# Designing a minibinder for a HEPN domain-containing protein

The target, a HEPN domain-containing protein: MMYDLSNSLELESFKLRVNKLEESKSMVELTEKKARSLNQNAYCHLAISYFALQIGLPMQEVKDAYFKNYCNHELFARKRYDKILNVEREYLRSTTELTKDEMSLAIDRFLKFAAEQGVYIAPSDEYIAILHMQHEVQRNQKYL

The starting binder: SEDERFLRRQKRKLAPLFDPLMGNAPALAEVRAVNAEIRELRASGRPVSQEAKDTLVSAVRALQEIAAQ

This is the structural model for those sequences.
Amino acid sequence: MMYDLSNSLELESFKLRVNKLEESKSMVELTEKKARSLNQNAYCHLAISYFALQIGLPMQEVKDAYFKNYCNHELFARKRYDKILNVEREYLRSTTELTKDEMSLAIDRFLKFAAEQGVYIAPSDEYIAILHMQHEVQRNQKYL
Amino acid sequence: SEDERFLRRQKRKLAPLFDPLMGNAPALAEVRAVNAEIRELRASGRPVSQEAKDTLVSAVRALQEIAAQ
């Protein structure tokens, strides 16, 4: 559970949680989240998840239908021949098959697309904004 | 719970509206607002009032009509 201590309601919730843990004499691990860069894959996953949350789509649909197919068709779409049915079939390759430069382009295109739909996704170097996006996704992870 | 099934059903009705509403900023703003309300109602853990249910149904129906145009 992540608490944004700059938000007064979350600060009070954090204090209440601490008091409850103290009363129960629980063993606790406490970790401070610091603003820092995300690796490219983690940022991509965050961007997709945040958009899915804001629009109300399943994350896998955002990834396949919009990130890969709509925004980045030529980067992901490949063809293979089905010898049994004698038909050409299109499929979407994995993000793991993209180079760093291809992934950077793919992410930039998706951020522009999101903005056109009214969803602002902070660039990866706006570390404070990234923390807030991570927090919002985490709070709602069961929706994804 | 019955309220959770209701909220999930409204979310399912909204999801297919995104594609026909792409580029319609006012409609997508309403989609985002309705989704945010669904999230807040689920997070509250309280029973969903009939008034809230009626408001959600009306909002989703209005968006469905816009998407069908």
């Amino acid at each position: 559970m992540m608490y944004d201590l700059s938000n007064s309601l979350e600060l009070e919730s954090f204090k209440l949680r601490v008091n409850k843990l103290e009363e129960s004499k629980s063993m606790v691990e406490l970790t401070e989240k610091k603003a820092r860069s995300l690796n490219q894959n983690a940022y991509c996953h965050l961007a997709i998840s945040y958009f899915a949350l804001q629009i109300g789509l399943p994350m896998q649909e955002v990834k396949d239908a919009y990130f890969k197919n709509y925004c980045n068709h030529e980067l992901f779409a490949r063809k293979r021949y089905d010898k049994i049915l004698n038909v050409e079939r299109e499929y979407l390759r994995s993000t793991t098959e993209l180079t760093k430069d291809e992934m950077s382009l793919a992410i930039d295109r998706f951020l522009k697309f999101a903005a056109e739909q009214g969803v602002y996704i902070a660039p990866s170097d706006e570390y404070i904004a990234i923390l807030h996006m991570q927090h919002e996704v985490q709070r709602n992870q069961k929706y994804l | 719970s019955e309220d959770e099934r209701f909220l999930r059903r409204q979310k399912r009705k909204l999801a297919p509206l995104f594609d026909p509403l792409m580029g319609n900023a006012p409609a997508l703003a309403e989609v985002r607002a309705v989704n945010a309300e669904i999230r807040e109602l689920r997070a509250s853990g309280r029973p969903v009032s009939q008034e809230a249910k009626d408001t959600l149904v009306s909002a989703v129906r209005a968006l469905q009509e816009i998407a069908a145009q």

All structures and binding effects described here are computed predictions, and none has been measured.

## Along the target's Leu53 to Gly56

Introducing Lys11Ser and Asn35Gln into the binder sharply lowers its predicted affinity. In the parent sequence, our running best, Lys11 on helix 1 rests against the target's Gly56, while Asn35 on helix 2 hydrogen-bonds to the backbone of the target's Ile55. The variant has no reliable placement, so we cannot say whether the shorter serine or the longer amide is responsible.

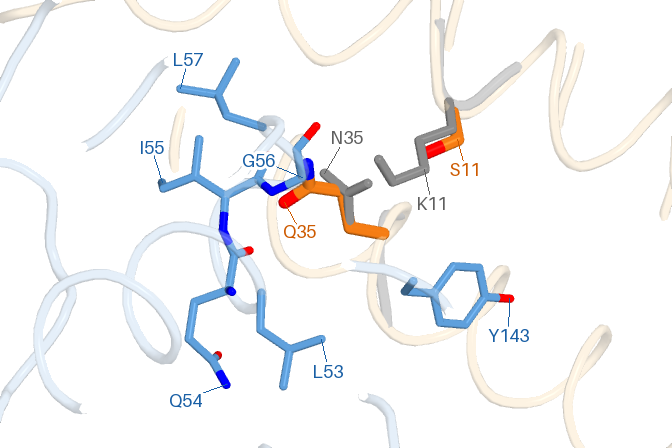
Lys11Ser and Asn35Gln overlaid on the parent's pose near target Ile55 and Gly56, with old side chains gray, new ones orange and target residues blue. Throughout, dashed lines are the polar contacts of just the one model drawn; some don't hold up in repeat predictions, and the text doesn't count them.

With Val31Phe and Arg39Glu, modelled engagement of the target falls steeply. Both sit on helix 2, where Val31 only grazes the target's Ile55, but Arg39 hydrogen-bonds to the target's Leu53 backbone and lies against Leu53 and Asn140. Glutamate cannot donate that bond, a plausible cost, though the variant docks too uncertainly to check.

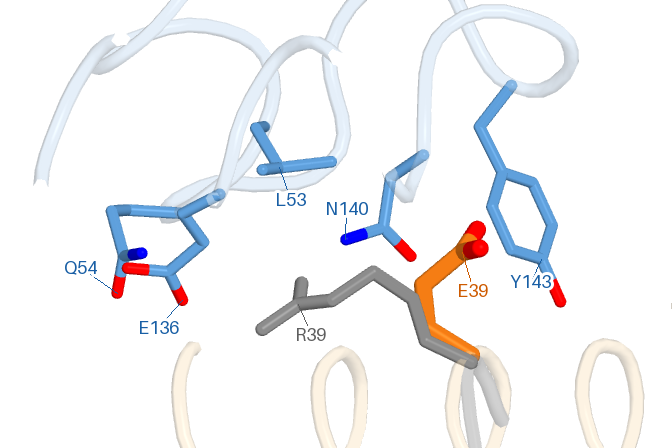
Arg39Glu overlaid on the parent's pose, near target Leu53 and Asn140.

## The patch around Tyr66 and the edge at Tyr143

The next round pairs Phe18Met with Asp19Met on helix 1, and predicted affinity drops far below the parent's. Met18 touches the same target residues as the phenylalanine: Phe51, Ile55, Leu57, Tyr66, Phe113 and Gln117. Met19 even packs against Tyr66, which aspartate hardly reached. The contacts alone don't explain the loss, though a rigid ring may fill this largely hydrophobic patch better than a flexible chain.

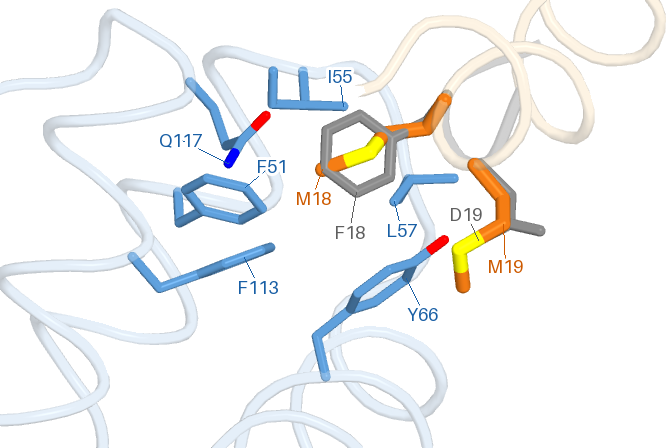
Phe18Met and Asp19Met among target Phe51, Ile55, Leu57, Tyr66, Phe113 and Gln117.

For Leu28Phe with Arg42Lys, the computed consequence is a large loss of binding. At the start of helix 2, residue 28 leaves the target's Gln117 for Ile55. Farther along, Lys42 keeps arginine's hydrogen bond and packing with the target's Tyr143. The binder's Leu7 and Leu14 also gain contacts, so touching more of the target is evidently not enough.

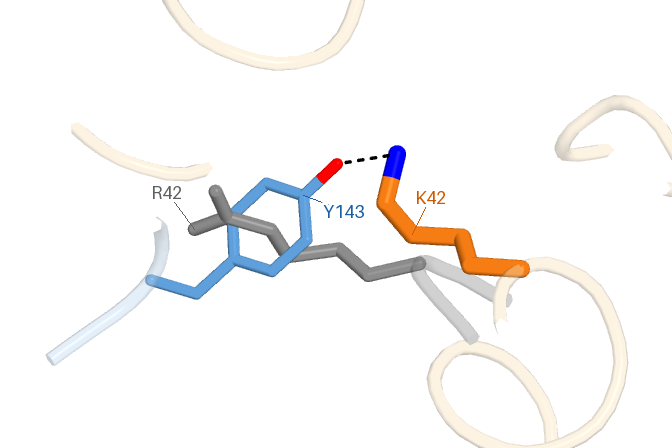
Arg42Lys beside target Tyr143, with the parent overlaid on the variant's pose.

Introducing Lys11Ile and Asp19Gly greatly weakens predicted binding. The binder adopts a different pose: residue 11 moves from the target's Gly56 to Tyr66, and Gly19 bonds through its backbone to the target's Gln117. A greasy isoleucine might prefer the aromatic surface, or glycine might loosen helix 1.

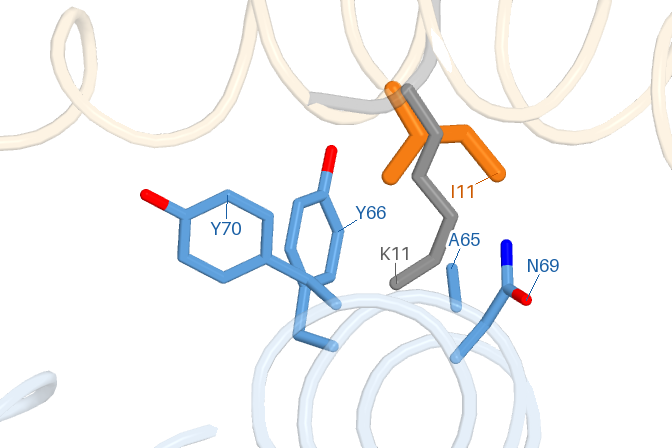
Lys11Ile near target Tyr66 and Tyr70, with the parent overlaid on the variant's pose.

## Helix 2 against Leu53, Ile55 and Gln117

Modelled engagement wanes drastically with Arg39Gln alone, and no dependable pose emerges. Glutamine can donate hydrogen bonds, but it is shorter and uncharged. Taken with the earlier glutamate variant, this suggests that holding the target's Leu53 backbone and Asn140 takes arginine's reach, its charge, or both.

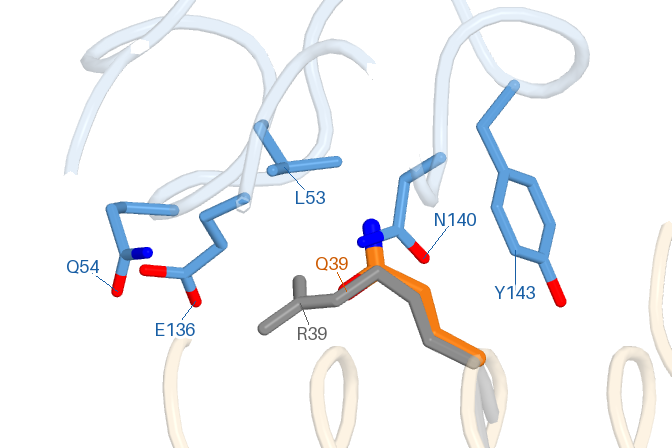
Arg39Gln overlaid on the parent's pose, near target Leu53 and Asn140.

With Val31Tyr, predicted affinity increases over the parent's. Where valine just brushed the target's Ile55, tyrosine packs against it and hydrogen-bonds to its backbone. The ring and hydroxyl seem well suited to a hydrophobic side chain with accessible main chain beside it. The binder's Met22 also picks up the target's Gln117, and this variant becomes the parent sequence.

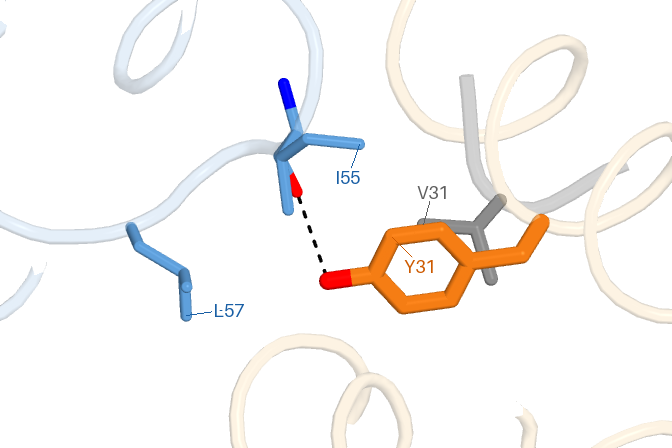
Val31Tyr beside target Ile55 and Leu57.

Arg32Lys brings a loss in computed binding. Arginine lies against the target's Ile55 and Gly118 and bonds to the Gln117 backbone. Lysine keeps the Ile55 contact and that bond, but trades packing on Gly118 for a backbone bond, and the binder's Tyr31 loses its own hydrogen bond. Since the charge is unchanged, the flat guanidinium group probably matters for seating this part of the helix.

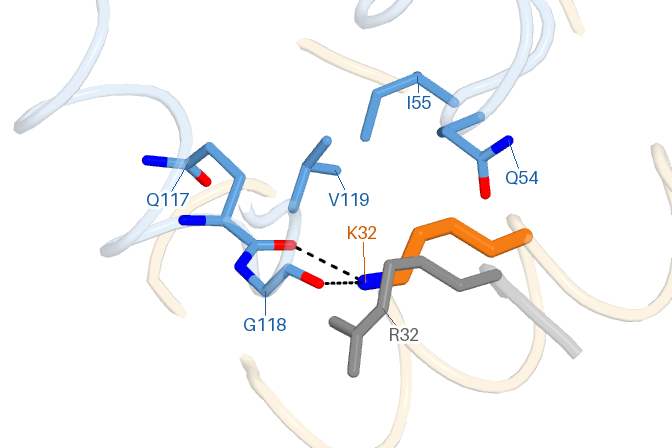
Arg32Lys near target Ile55, Gln117 and Gly118.

## The edge at Lys142 and Tyr143

Introducing Glu40Gln and Ala43Asp, late in helix 2, lowers predicted affinity. Residue 40 makes no lasting contact in either form. Asp43 forms a salt bridge with the target's Lys142 and both bonds to and packs against Tyr143, which alanine scarcely touched. However, the binder's Phe18 and Met22 lose the target's Gln117, so gains at an exposed edge may come at the expense of central packing.

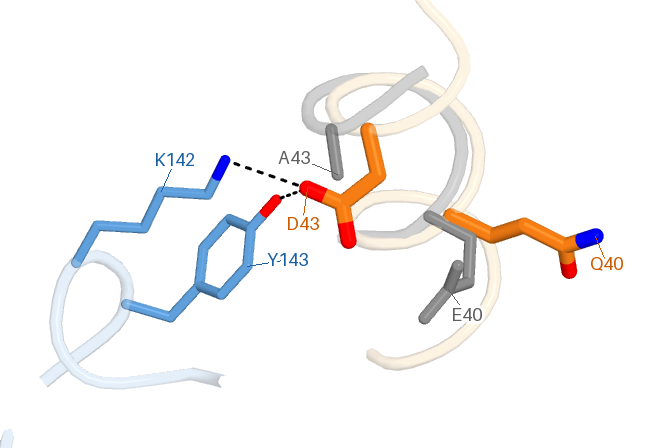
Glu40Gln and Ala43Asp near target Lys142 and Tyr143, with the parent overlaid on the variant's pose.

## Tyr66 and Gln117

Engagement by the Asp19Asn, Leu28Gln variant is predicted to fall steeply. Asn19 gains a hydrogen bond to the target's Tyr66, and Gln28 bonds to the target's Gln117 where leucine packed against it. Those bonds don't account for the drop. One possibility is that they, having to compete with water, are worth less than leucine's nonpolar contact.

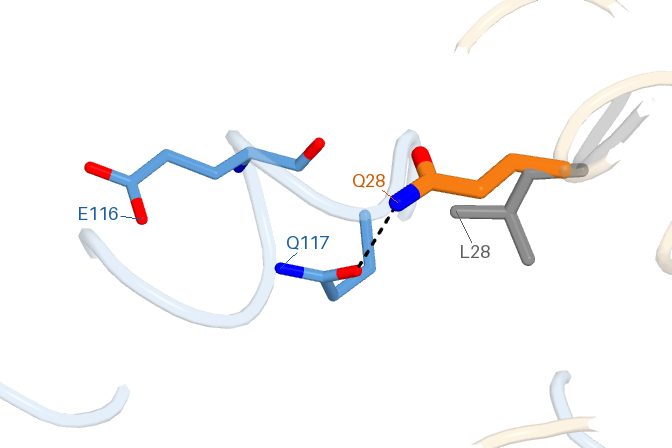
Leu28Gln beside target Glu116 and Gln117.

With Asp19His and Val60Ile, computed affinity rises above the parent's. His19 hydrogen-bonds to the target's Tyr66, and the binder's loop residue Met22 shifts from the target's Gln117 to Tyr70. Residue 60, on helix 3, stays clear of the target but could affect the binder's own packing. Asn19 also bonded to Tyr66 in a variant that fared poorly, so that bond guarantees nothing, and neither change can be credited separately. Both are carried into the new parent sequence.

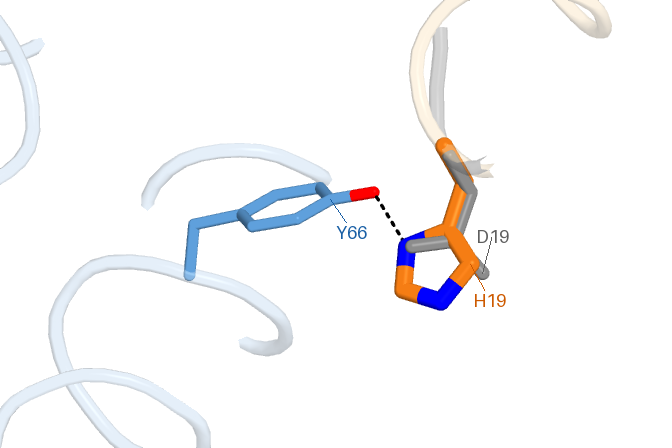
Asp19His beside target Tyr66.

Leu28Phe, now on its own, causes a large loss in modelled binding. The ring finds no stable contact where leucine met the target's Gln117. The binder's His19 and Asn35 lose hydrogen bonds, and its Arg32 comes off the target's Gly118. Phenylalanine may be too bulky here, which would also fit its earlier result alongside Arg42Lys.

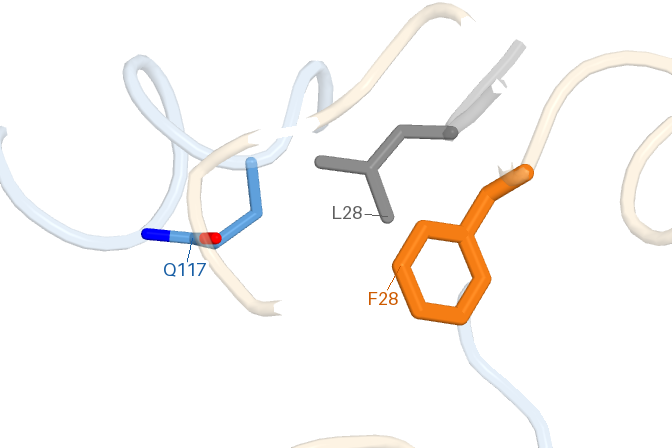
Leu28Phe beside target Gln117.

## Around Ile55 and Gly118

Introducing Tyr31Phe and Glu40Ser reduces predicted affinity. Phe31 still packs against the target's Ile55 but has no hydroxyl for the backbone bond, and the binder's Arg32 lets go of the target's Gln117 and Gly118. Ser40 gives up only a glancing contact with the target's Arg139. The missing hydroxyl is the likelier cause, although this round does not isolate it.

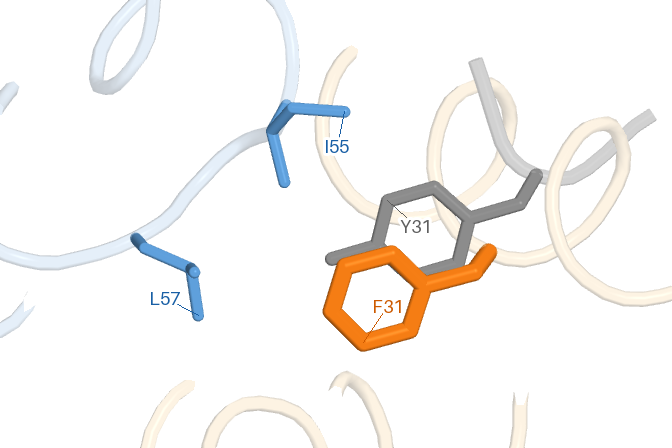
Tyr31Phe beside target Ile55 and Leu57.

Computed engagement collapses with Arg32Ala. A methyl group is too short to keep arginine's packing on the target's Ile55 and Gly118 or its bond to the Gln117 backbone. The penalty exceeds that for lysine, presumably because lysine preserved much of this bridge.

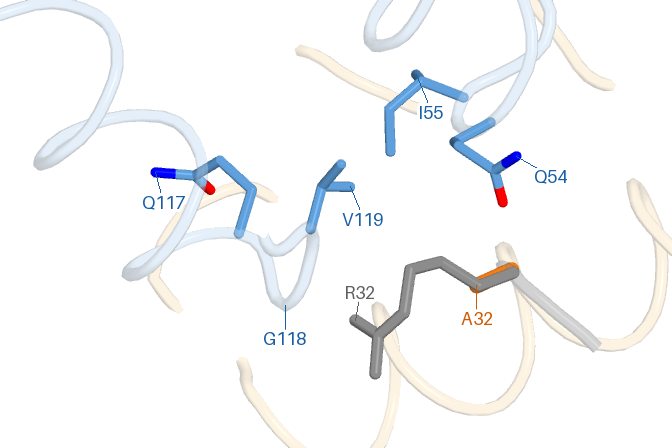
Arg32Ala near target Ile55, Gln117 and Gly118.

## The periphery near Tyr143

With Glu4Arg, predicted affinity roughly matches the parent's. Neither side chain at this early position on helix 1 holds on to the target, which is probably why reversing the charge matters so little. The parent sequence is kept.

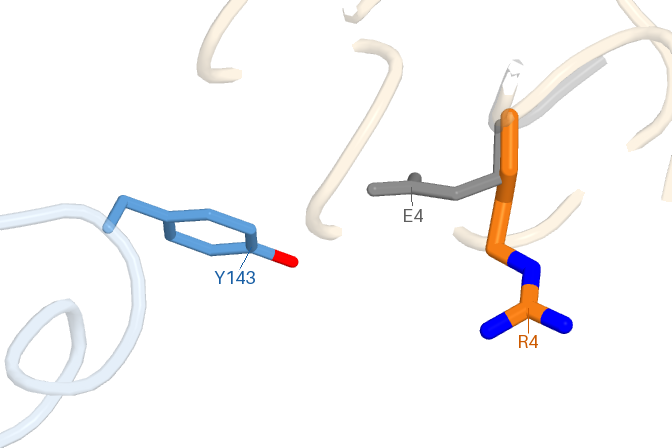
Glu4Arg, with target Tyr143 shown.

## From Gln54 to Val119

Tyr31Ile with Arg32Asn yields a large loss in predicted binding. Ile31 merely skims the target's Ile55, without tyrosine's hydrogen bond, and Asn32 only brushes the surface arginine gripped. The binder's Asn35 moves its bonding from the target's Leu53 and Gln54 backbone to that of Ile55. Both new side chains appear too short for the job.

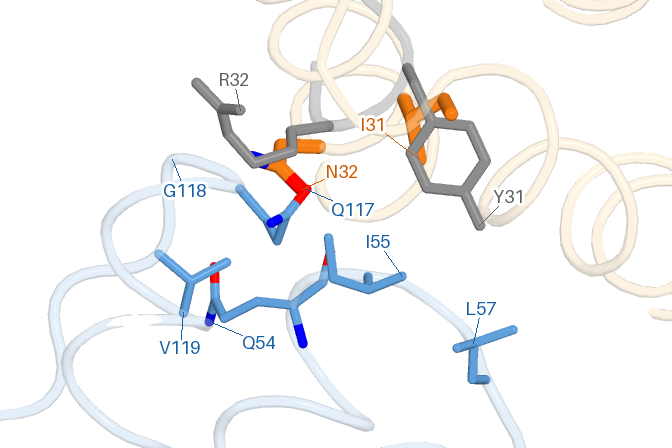
Tyr31Ile and Arg32Asn near target Gln54, Ile55, Gln117 and Gly118.

Introducing Leu28Met and Glu37Ser leaves modelled affinity about the same, and the parent sequence stays. Met28 touches the target's Ile55 and Gln117 only lightly, while the binder's Gly23 gains a backbone bond to Gln117. Residue 37 remains out of contact. Methionine, nonpolar and flexible, seems to be accommodated more easily than phenylalanine or glutamine.

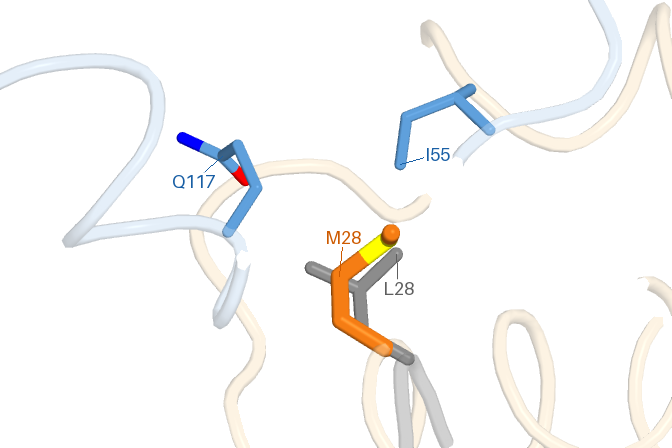
Leu28Met beside target Ile55 and Gln117.

Engagement by the Arg32Gln, Asn35Gln variant is predicted to weaken severely. Gln32 retains the target's Ile55 but loses Gln117 and Gly118. Gln35 bonds to and packs against Ile55 in place of asparagine's bonds to the Leu53 and Gln54 backbone, and the binder's Arg39 slips off the target's Asn140. Losing Arg32 could be enough, so the cost of Gln35 remains uncertain.

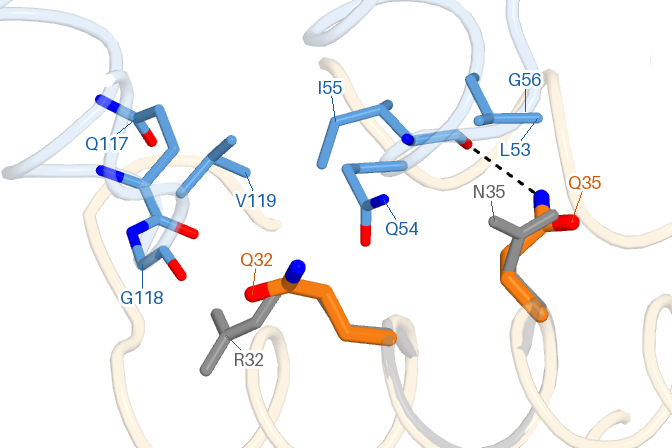
Arg32Gln and Asn35Gln near target Leu53, Gln54, Ile55, Gln117 and Gly118.

## The whole interface

The best design carries Asp19His, Val31Tyr and Val60Ile. It is predicted to bind far better than the starting binder, with a confidently modelled interface.

Its sequence: SEDERFLRRQKRKLAPLFHPLMGNAPALAEYRAVNAEIRELRASGRPVSQEAKDTLVSAIRALQEIAAQ

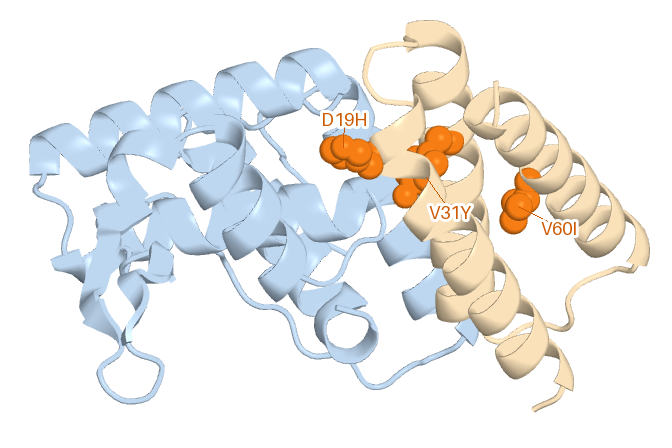
The final complex, with the target pale blue, the binder pale orange and side chains that differ from the start as orange spheres.

The predictions favor a binder whose helix 2 reaches the target's backbone with hydrogen-bond donors. That means tyrosine at 31 for Ile55, arginine at 32 for the Gln117 backbone and Gly118, and arginine at 39 for Leu53 and Asn140. Asn35 adds bonds to Leu53 and Gln54, though it was never changed alone.

Beside these, the models favor nonpolar packing: Phe18 in the patch around the target's Phe51, Ile55, Leu57 and Tyr66, Met22 against Tyr70 and Phe113, and leucine or perhaps methionine at 28 near Gln117. His19, bonding to the target's Tyr66, is supported only together with Ile60. The binder's Lys11 and Arg42 hold the edge at the target's Gly56 and Tyr143, while position 4, and apparently 37, tolerate change.

The predictions argue against shortening either arginine at 32 or 39, placing phenylalanine at 28, or giving up the tyrosine at 31. They also caution against new polar contacts that come at the expense of packing on the target's Gln117.